# Antibody substitutions against a UPF0033 domain-containing protein

Target sequence: MKTVELDATGLKCPLPVLKARKALKGLAPGDRLDIRATDPGSPADIRAFCETFGHSLEASEPESGVFLFQILKG

Starting Fv, numbered sequentially along each chain: VH: QVQLVQSGAEVKKPGSSVKVSCKASGGSFSKSAISWVRQAPGQGLEWMGGILPPLRITNYAQKFQGRVTITADESTSTAYMELSSLRSEDTAVYYCAREDALVSSPSNGFDVWGQGTLVTVSS VL: AIRMTQSPSSVSASVGDRVTITCRASQGVDNYLAWYQQKPGRAPKLLISTASNLQSGVPSRFSGGGSGRGFTLTISSLQLEDFATYYCQQDRYDPDTFGQGTKVEIK

Folding the sequences together gives this model.
């Protein structure tokens, strides 16, 4: 099991989702992508992406204005 | 099984626009990433941009930013590429191509291609 | 954008020859490298994904290798139907970019 980290802070939608998609293509089922983002639209976009393409998502906001998306490749 | 069928060849004048359609059948359009790739006569392949149809998220190569618009209609399983301000250098075969966005094993590349649409720009 | 450079640009070969095509990326792209075959008047056909994963229906004489910046496509024993132009493509980073192509011609 492998975890990849991706810093998408400061990027505006849809860039966080686009970067997440590219990173996930090379991962195997059960691998993880941890992505950080700051655009307020990111939680909705990332959740829609994960639901659409079959990935599991745990979302949190460890710092005010900084979202963490822990995506399990499905 | 999955097929992409594109609209027919077009002859355009410089300064005009062209809109090419790409209809998907035999598979899940909503689970695909659709890209547009062009090839000028005797030249190589050039990625123009792509779309994730259910999310309507687009991504364009910088060279085409401002001239290309990619859209999708899920109800008809059709993607569109519109290129504006045409010049003779835009004469090319335009392909739509898809990547299965639901594949769980590591993979990349376009596994299904449309037949191509020749766009000729001449005065 | 990441430049993908193929070598050679063309090769003249005979049926039965071993042909190796090289693709180099200007930056590392991990294993996010695909290979395509294109015959005149036809759309490209995906042969190899993730540098070395042979696609279903592609003959086993095709193989891919490499990672990072340097990649190869090998045809172990060239057949008549293999005379075509071959392209590599990276999609690790936007924009997707293709190599300029390698034309494999009959000698």
């Amino acid at each position: 099991m492998k975890t990849v980290e991706l810093d998408a802070t400061g990027l505006k939608c849809p860039l966080p989702v686009l970067k997440a998609r590219k990173a996930l293509k090379g991962l195997a089922p059960g691998d993880r992508l941890d992505i950080r983002a700051t655009d307020p639209g990111s939680p909705a976009d990332i959740r829609a992406f994960c639901e659409t393409f079959g990935h599991s998502l745990e979302a949190s906001e460890p710092e005010s204005g900084v979202f963490l998306f822990q995506i399990l490749k499905g | 099984q999955v097929q992409l069928v594109q609209s027919g060849a077009e002859v355009k004048k410089p300064g005009s626009s062209v809109k090419v359609s790409c209809k998907a059948s035999g598979g899940s359009f909503s689970k695909s990433a659709i890209s547009w790739v062009r090839q000028a006569p005797g030249q190589g392949l050039e990625w123009m941009g792509g779309i994730l149809p259910p999310l309507r998220i687009t991504n364009y190569a910088q060279k085409f930013q401002g001239r290309v618009t990619i859209t999708a209609d899920e109800s008809t399983s059709t993607a569109y590429m519109e290129l504006s301000s045409l010049r003779s250098e835009d004469t090319a075969v335009y392909y739509c191509a898809r990547e299965d966005a639901l594949v769980s094993s590591p993979s990349n590349g376009f596994d299904v291609w449309g037949q191509g649409t020749l766009v000729t720009v001449s005065s | 954008a990441i430049r993908m450079t193929q070598s050679p640009s063309s090769v003249s070969a005979s049926v039965g020859d071993r042909v190796t095509i090289t693709c180099r990326a200007s930056q590392g792209v991990d294993n996010y490298l695909a290979w395509y075959q294109q015959k005149p008047g036809r759309a490209p056909k995906l042969l190899i994904s993730t540098a070395s994963n042979l696609q279903s229906g592609v003959p086993s004489r095709f193989s891919g290798g490499g990672s990072g910046r340097g990649f190869t496509l090998t045809i172990s024993s060239l057949q008549l139907e293999d005379f075509a132009t071959y392209y590599c493509q990276q999609d690790r980073y936007d924009p997707d970019t293709f190599g300029q192509g390698t034309k494999v011609e009959i000698k």

All complexes here are modeled, and their binding outcomes are predictions rather than measurements.

## Heavy CDR-H2 and its neighbors

Q: Does heavy T58Y + heavy A101Y + light Y93P retain, exceed or fall short of the starting design's predicted binding?

A: It falls short. Originally, heavy Ala101 rests against target Phe53, heavy Thr58 grazes target Pro14 and Leu18, and light Tyr93 grazes target Lys22. The variant cannot be placed reliably. Tyrosine may be too large at heavy 101, but any of the substitutions could be responsible.

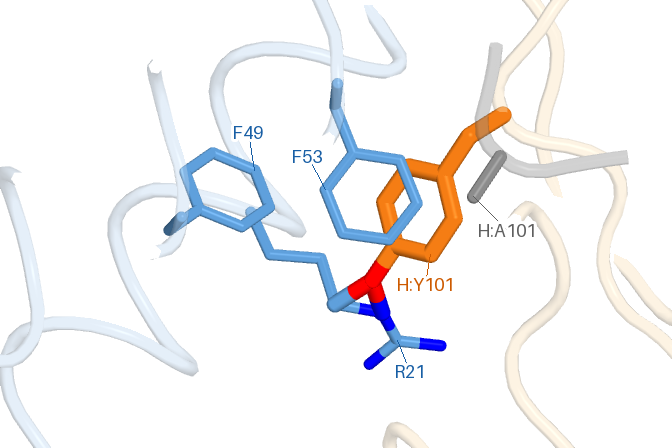
Heavy A101Y near target Arg21, Phe49 and Phe53, with the old side chain gray, the new one orange and target residues blue. Throughout, dashed lines are the polar contacts of just the one model drawn; the description keeps to bonds found in a majority of the models.

Q: Can I order heavy I57P + light D96K without expecting to lose binding?

A: No, predicted binding drops sharply. Heavy Ile57 covers target Pro14, Val17 and Leu18, while light Asp96 forms a salt bridge with target Lys22. No dependable pose emerges for the variant. Proline may distort the loop, and lysine would put like charges together.

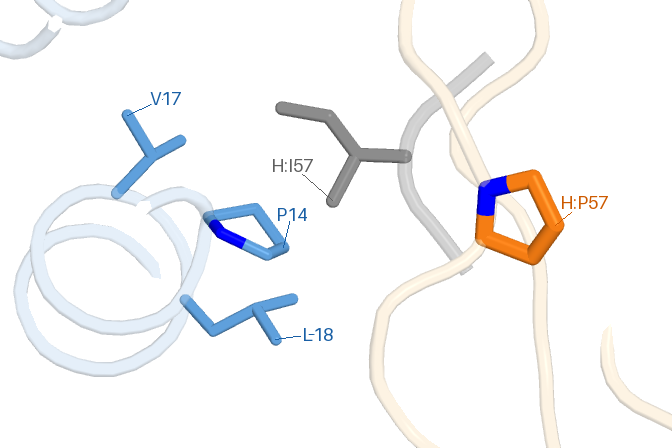
Heavy I57P overlaid on the earlier pose, with target Pro14, Val17 and Leu18.

Q: Does heavy L52Q + heavy T58M compromise predicted binding relative to the best design so far?

A: Yes, severely. Heavy Leu52 lies against target Arg21, while heavy Thr58 is peripheral. The variant's placement is uncertain. Arginine has a long hydrocarbon stem, which leucine may suit better than polar glutamine does.

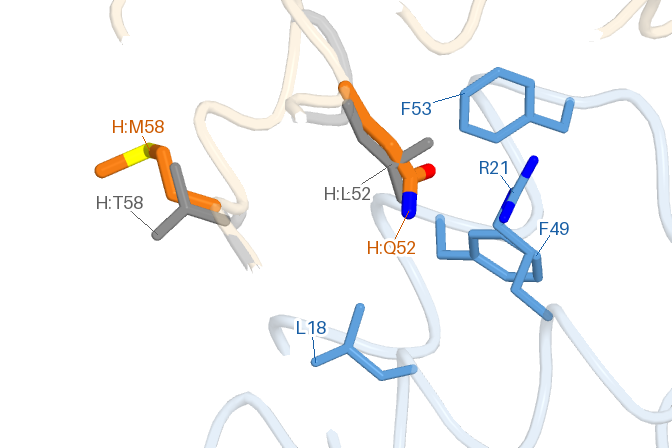
Heavy L52Q + T58M overlaid on the earlier pose, with target Leu18, Arg21, Phe49 and Phe53.

Q: Is heavy I57M + heavy S105Y a weaker or stronger partner for the target?

A: Much stronger, by prediction, and it becomes the best design so far. Heavy Met57 keeps isoleucine's contacts with target Pro14 and Val17 but trades Leu18 for Asp45. Its flexible, nonpolar chain may follow this surface better. Heavy Tyr105, like the serine before it, only brushes target Leu27, Pro29 and Lys73, and now also Lys25. Neither substitution can be credited alone.

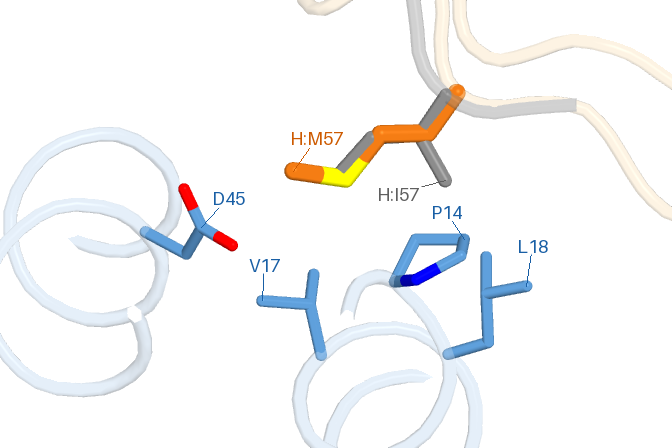
Heavy I57M with target Pro14, Val17, Leu18 and Asp45.

Q: Could you tell me whether heavy L52Y + light R92Y makes this a weaker binder?

A: Yes, a far weaker one is predicted. In the best design so far, heavy Leu52 nestles against target Leu18 and Arg21, and light Arg92 skims target Lys22 and Ala23. The variant has no trustworthy pose. With glutamine also faring poorly, heavy 52 may need both leucine's size and its nonpolar character.

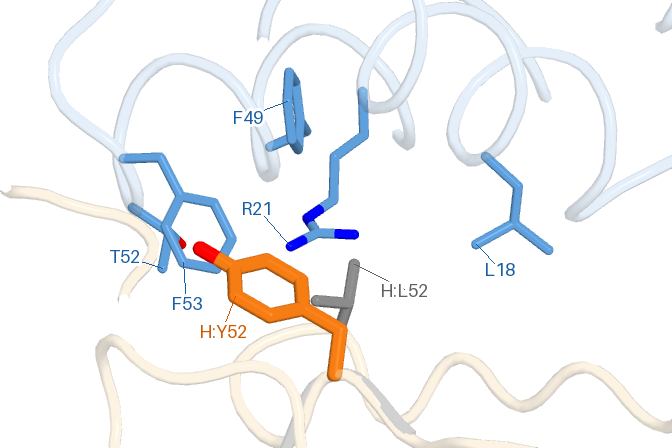
Heavy L52Y overlaid on the earlier pose, with target Leu18, Arg21, Phe49, Thr52 and Phe53.

## Around target Lys22, Lys25 and Phe49

Q: Does heavy A33L + light Y32W + light D94N retain, exceed or fall short of the best design so far in predicted binding?

A: It falls far short. Light Tyr32 hydrogen-bonds to the backbone of target Ala23 and Gly26, light Asp94 pairs with target Lys22, and heavy Ala33 just reaches target Arg21. The variant finds no reliable placement. Leucine and tryptophan may crowd the interface, while asparagine gives up the charge without adding nonpolar surface.

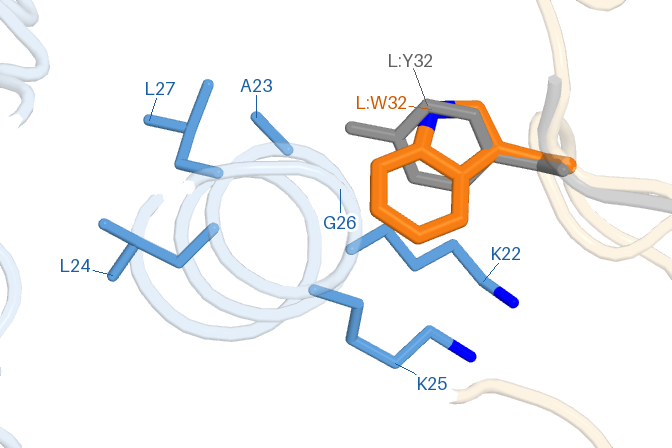
Light Y32W overlaid on the earlier pose, with target Lys22 through Leu27.

Q: Can I order heavy S30G + heavy N108D and expect binding to hold?

A: No, binding likely drops. Heavy Ser30 lightly touches target Thr52 and Phe53, whereas glycine makes no lasting contact. Heavy Asp108 sits more firmly against target Lys25 than asparagine does, but forms no salt bridge. These small shifts do not clearly explain the decline.

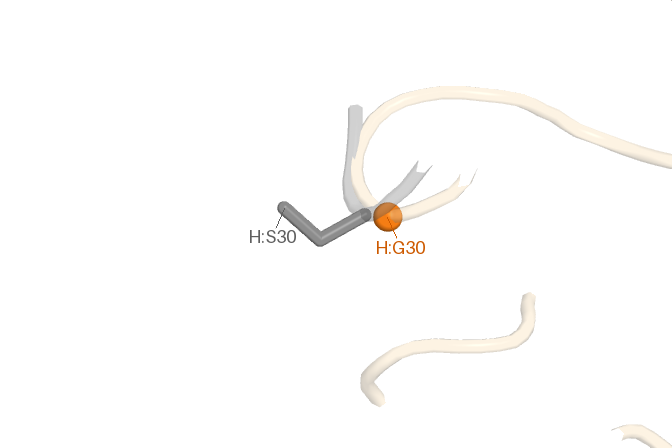
Heavy S30G, with no target residue close enough to be drawn.

Q: Does heavy L55E + heavy N108R + light Y93H compromise predicted binding?

A: Yes, badly, and the pose becomes uncertain. Heavy Leu55 covers target Ala48 and Phe49, a nonpolar patch where glutamate's charge would be costly to bury. Arginine at heavy 108 could also repel nearby target Lys25. Light Tyr93 has only a glancing contact with target Lys22 to lose.

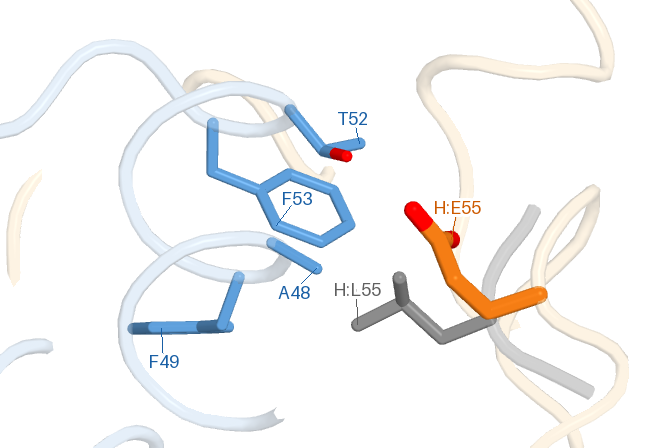
Heavy L55E overlaid on the earlier pose, with target Ala48, Phe49, Thr52 and Phe53.

Q: Is light Y32M + light D94L a weaker or stronger partner?

A: Stronger, the prediction suggests, and both substitutions carry forward. Light Met32 loses tyrosine's hydrogen bonds and its contact with target Ala23, yet still lies against Lys25 and Gly26. Light Leu94 gives up the salt bridge to target Lys22 but stays against that residue and adds Leu18. Nonpolar packing may repay the lost polar contacts, especially since light Asp96 is still available to pair with Lys22.

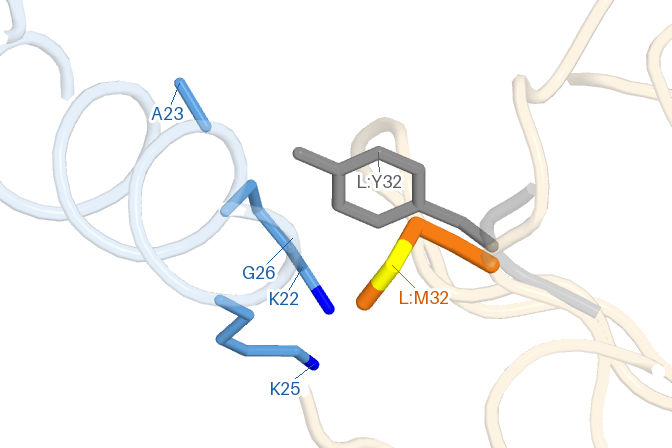
Light Y32M with target Lys22, Ala23, Lys25 and Gly26.

## Target Phe53 and the surrounding rim

Q: I wonder whether heavy L55P + heavy A101E makes this a weaker binder.

A: Yes, much weaker by prediction. Heavy Glu101 keeps alanine's contact with target Phe53 and gains salt bridges to Arg21 and Lys25, but heavy Pro55 lets go of target Ala48 and Phe49. Heavy Pro54 also loses target Thr52, heavy Leu102 loses target Phe53, and light Asp91 loses its salt bridge to target Lys25. Heavy Pro53 picks up target Phe53, but the new contacts apparently cannot offset the losses.

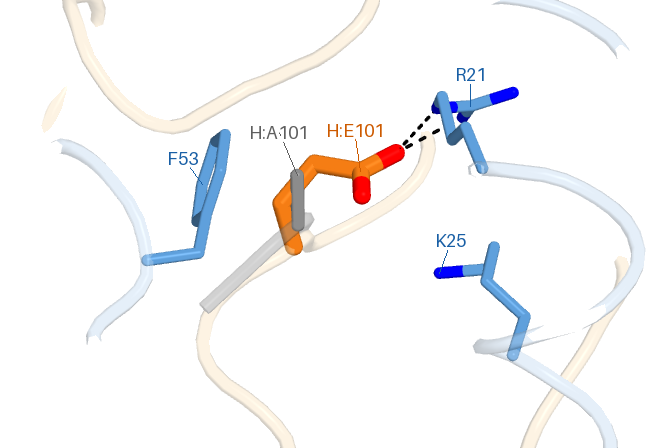
Heavy A101E with target Arg21, Lys25 and Phe53.

Q: Does heavy A33V + heavy P54A + heavy S104R retain, exceed or fall short of the best design so far in predicted binding?

A: It exceeds it and takes its place. Heavy Val33 presses against target Arg21, which alanine only grazes. Heavy Arg104 keeps serine's backbone hydrogen bond to target Lys73 and adds packing against Pro29. Heavy Ala54 holds target Thr52 more loosely than proline, but heavy Lys31 now leans on target Thr52 and Phe53. Heavy Leu52 loses its contacts with target Leu18 and Arg21. The added packing may outweigh the losses, though individual contributions are unresolved.

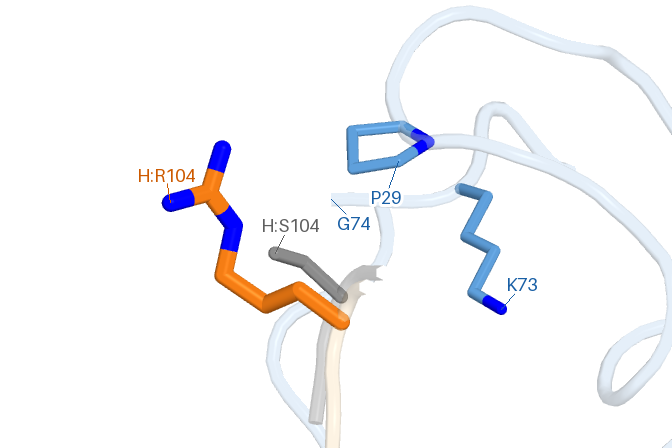
Heavy S104R with target Pro29, Lys73 and Gly74.

Q: Can I order heavy A54T + heavy T58Y + light L94V without expecting a loss of binding?

A: No, a steep drop is predicted. Heavy positions 54 and 58 remain marginal, and light Val94 meets target Lys22 as leucine does. Elsewhere, heavy Arg104 loses its hydrogen bond to target Lys73, and light Arg92 comes away from target Ala23. The complex may shift subtly, but the local contacts do not account for so large a fall.

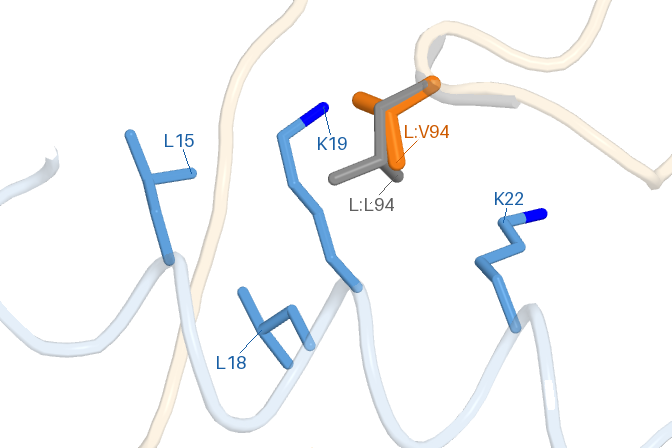
Light L94V with target Leu15, Leu18, Lys19 and Lys22.

## CDR-H3 and its neighboring loops

Q: Does heavy S107A + light R92Y compromise predicted binding?

A: Yes, it does. Heavy Ala107 preserves serine's hydrogen bond to target Lys25, which runs backbone to backbone and needs no particular side chain. Light Arg92 rests on target Ala23, whereas tyrosine merely skims Lys22. That lost packing is a plausible cause, although serine's hydroxyl could also help shape its loop.

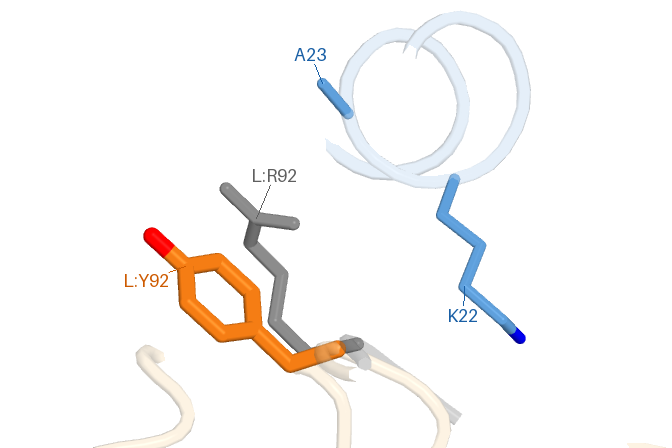
Light R92Y with target Lys22 and Ala23.

Q: Is heavy M57D + heavy S107K + light D91T a weaker or stronger partner?

A: Far weaker in the prediction, with no credible pose. Aspartate at heavy 57 would put a negative charge beside target Asp45 and nonpolar Pro14 and Val17. Lysine at heavy 107 would add positive charge near target Lys25. Light Asp91 forms a salt bridge with that same lysine, which threonine cannot do. Any of these could contribute.

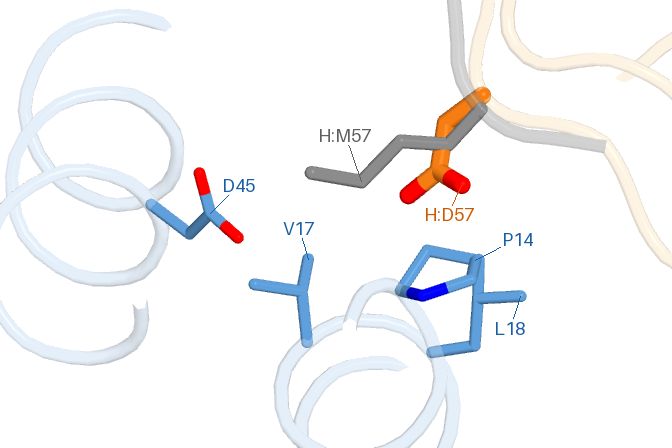
Heavy M57D overlaid on the earlier pose, with target Pro14, Val17, Leu18 and Asp45.

Q: Would you tell me whether heavy P53V + heavy L102N makes this a weaker binder?

A: It is predicted to be stronger, in fact, and both substitutions are kept. Heavy 53 makes no sustained target contact as proline or valine, and heavy Asn102 lies against target Phe53 as leucine does. Heavy Leu52 regains target Leu18 and Arg21, while heavy Asn59 loses target Leu18 and heavy Glu99 loses packing, though not its salt bridge, with target Lys25. Replacing proline may let CDR-H2 settle differently, but the contacts leave the cause open.

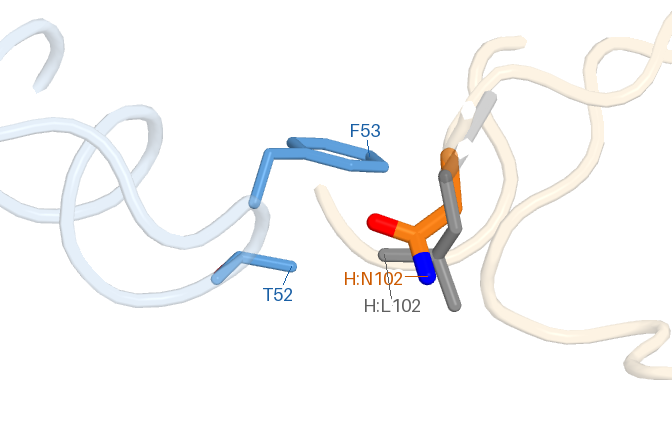
Heavy L102N with target Thr52 and Phe53.

## What the target wants

The best design overall has a confidently modeled interface and is predicted to bind far better than the start. It carries heavy A33V + P53V + P54A + I57M + L102N + S104R + S105Y and light Y32M + D94L.

Final sequence: VH: QVQLVQSGAEVKKPGSSVKVSCKASGGSFSKSVISWVRQAPGQGLEWMGGILVALRMTNYAQKFQGRVTITADESTSTAYMELSSLRSEDTAVYYCAREDANVRYPSNGFDVWGQGTLVTVSS VL: AIRMTQSPSSVSASVGDRVTITCRASQGVDNMLAWYQQKPGRAPKLLISTASNLQSGVPSRFSGGGSGRGFTLTISSLQLEDFATYYCQQDRYLPDTFGQGTKVEIK

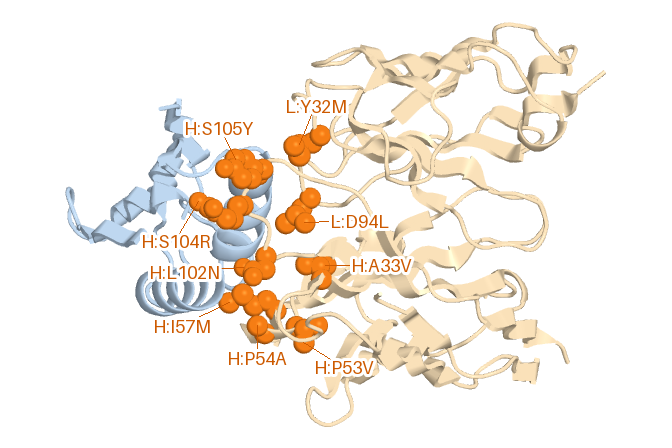
The final complex, with the target pale blue, the binder pale orange and side chains that differ from the start as orange spheres.

The predictions favor nonpolar, aliphatic side chains along the target's helices: heavy Met57 at Pro14 and Val17, heavy Leu55 at Ala48 and Phe49, heavy Leu52 and Val33 at Arg21, light Leu94 at Leu18 and Lys22, and light Met32 at Lys25 and Gly26. Target Phe53 is covered by heavy Lys31, Leu52, Ala101 and Asn102, so some polarity is tolerated there.

They also favor keeping acids opposite the target's basic residues: heavy Glu99 for Arg21 and Lys25, light Asp91 for Lys25, and light Asp96 for Lys22. At the rim, heavy Arg104, Tyr105 and Pro106 cover target Gly26 through Pro29, heavy Ser107 bonds to the Lys25 backbone, and light Arg92 rests on Ala23.

The predictions disfavor proline or acids at heavy 55 and 57, glutamine or tyrosine at heavy 52, tyrosine or glutamate at heavy 101, and new positive charges facing target Lys22 or Lys25. Extra salt bridges do not guarantee a predicted gain when packing is lost. Because every design combines substitutions, these preferences remain inferences.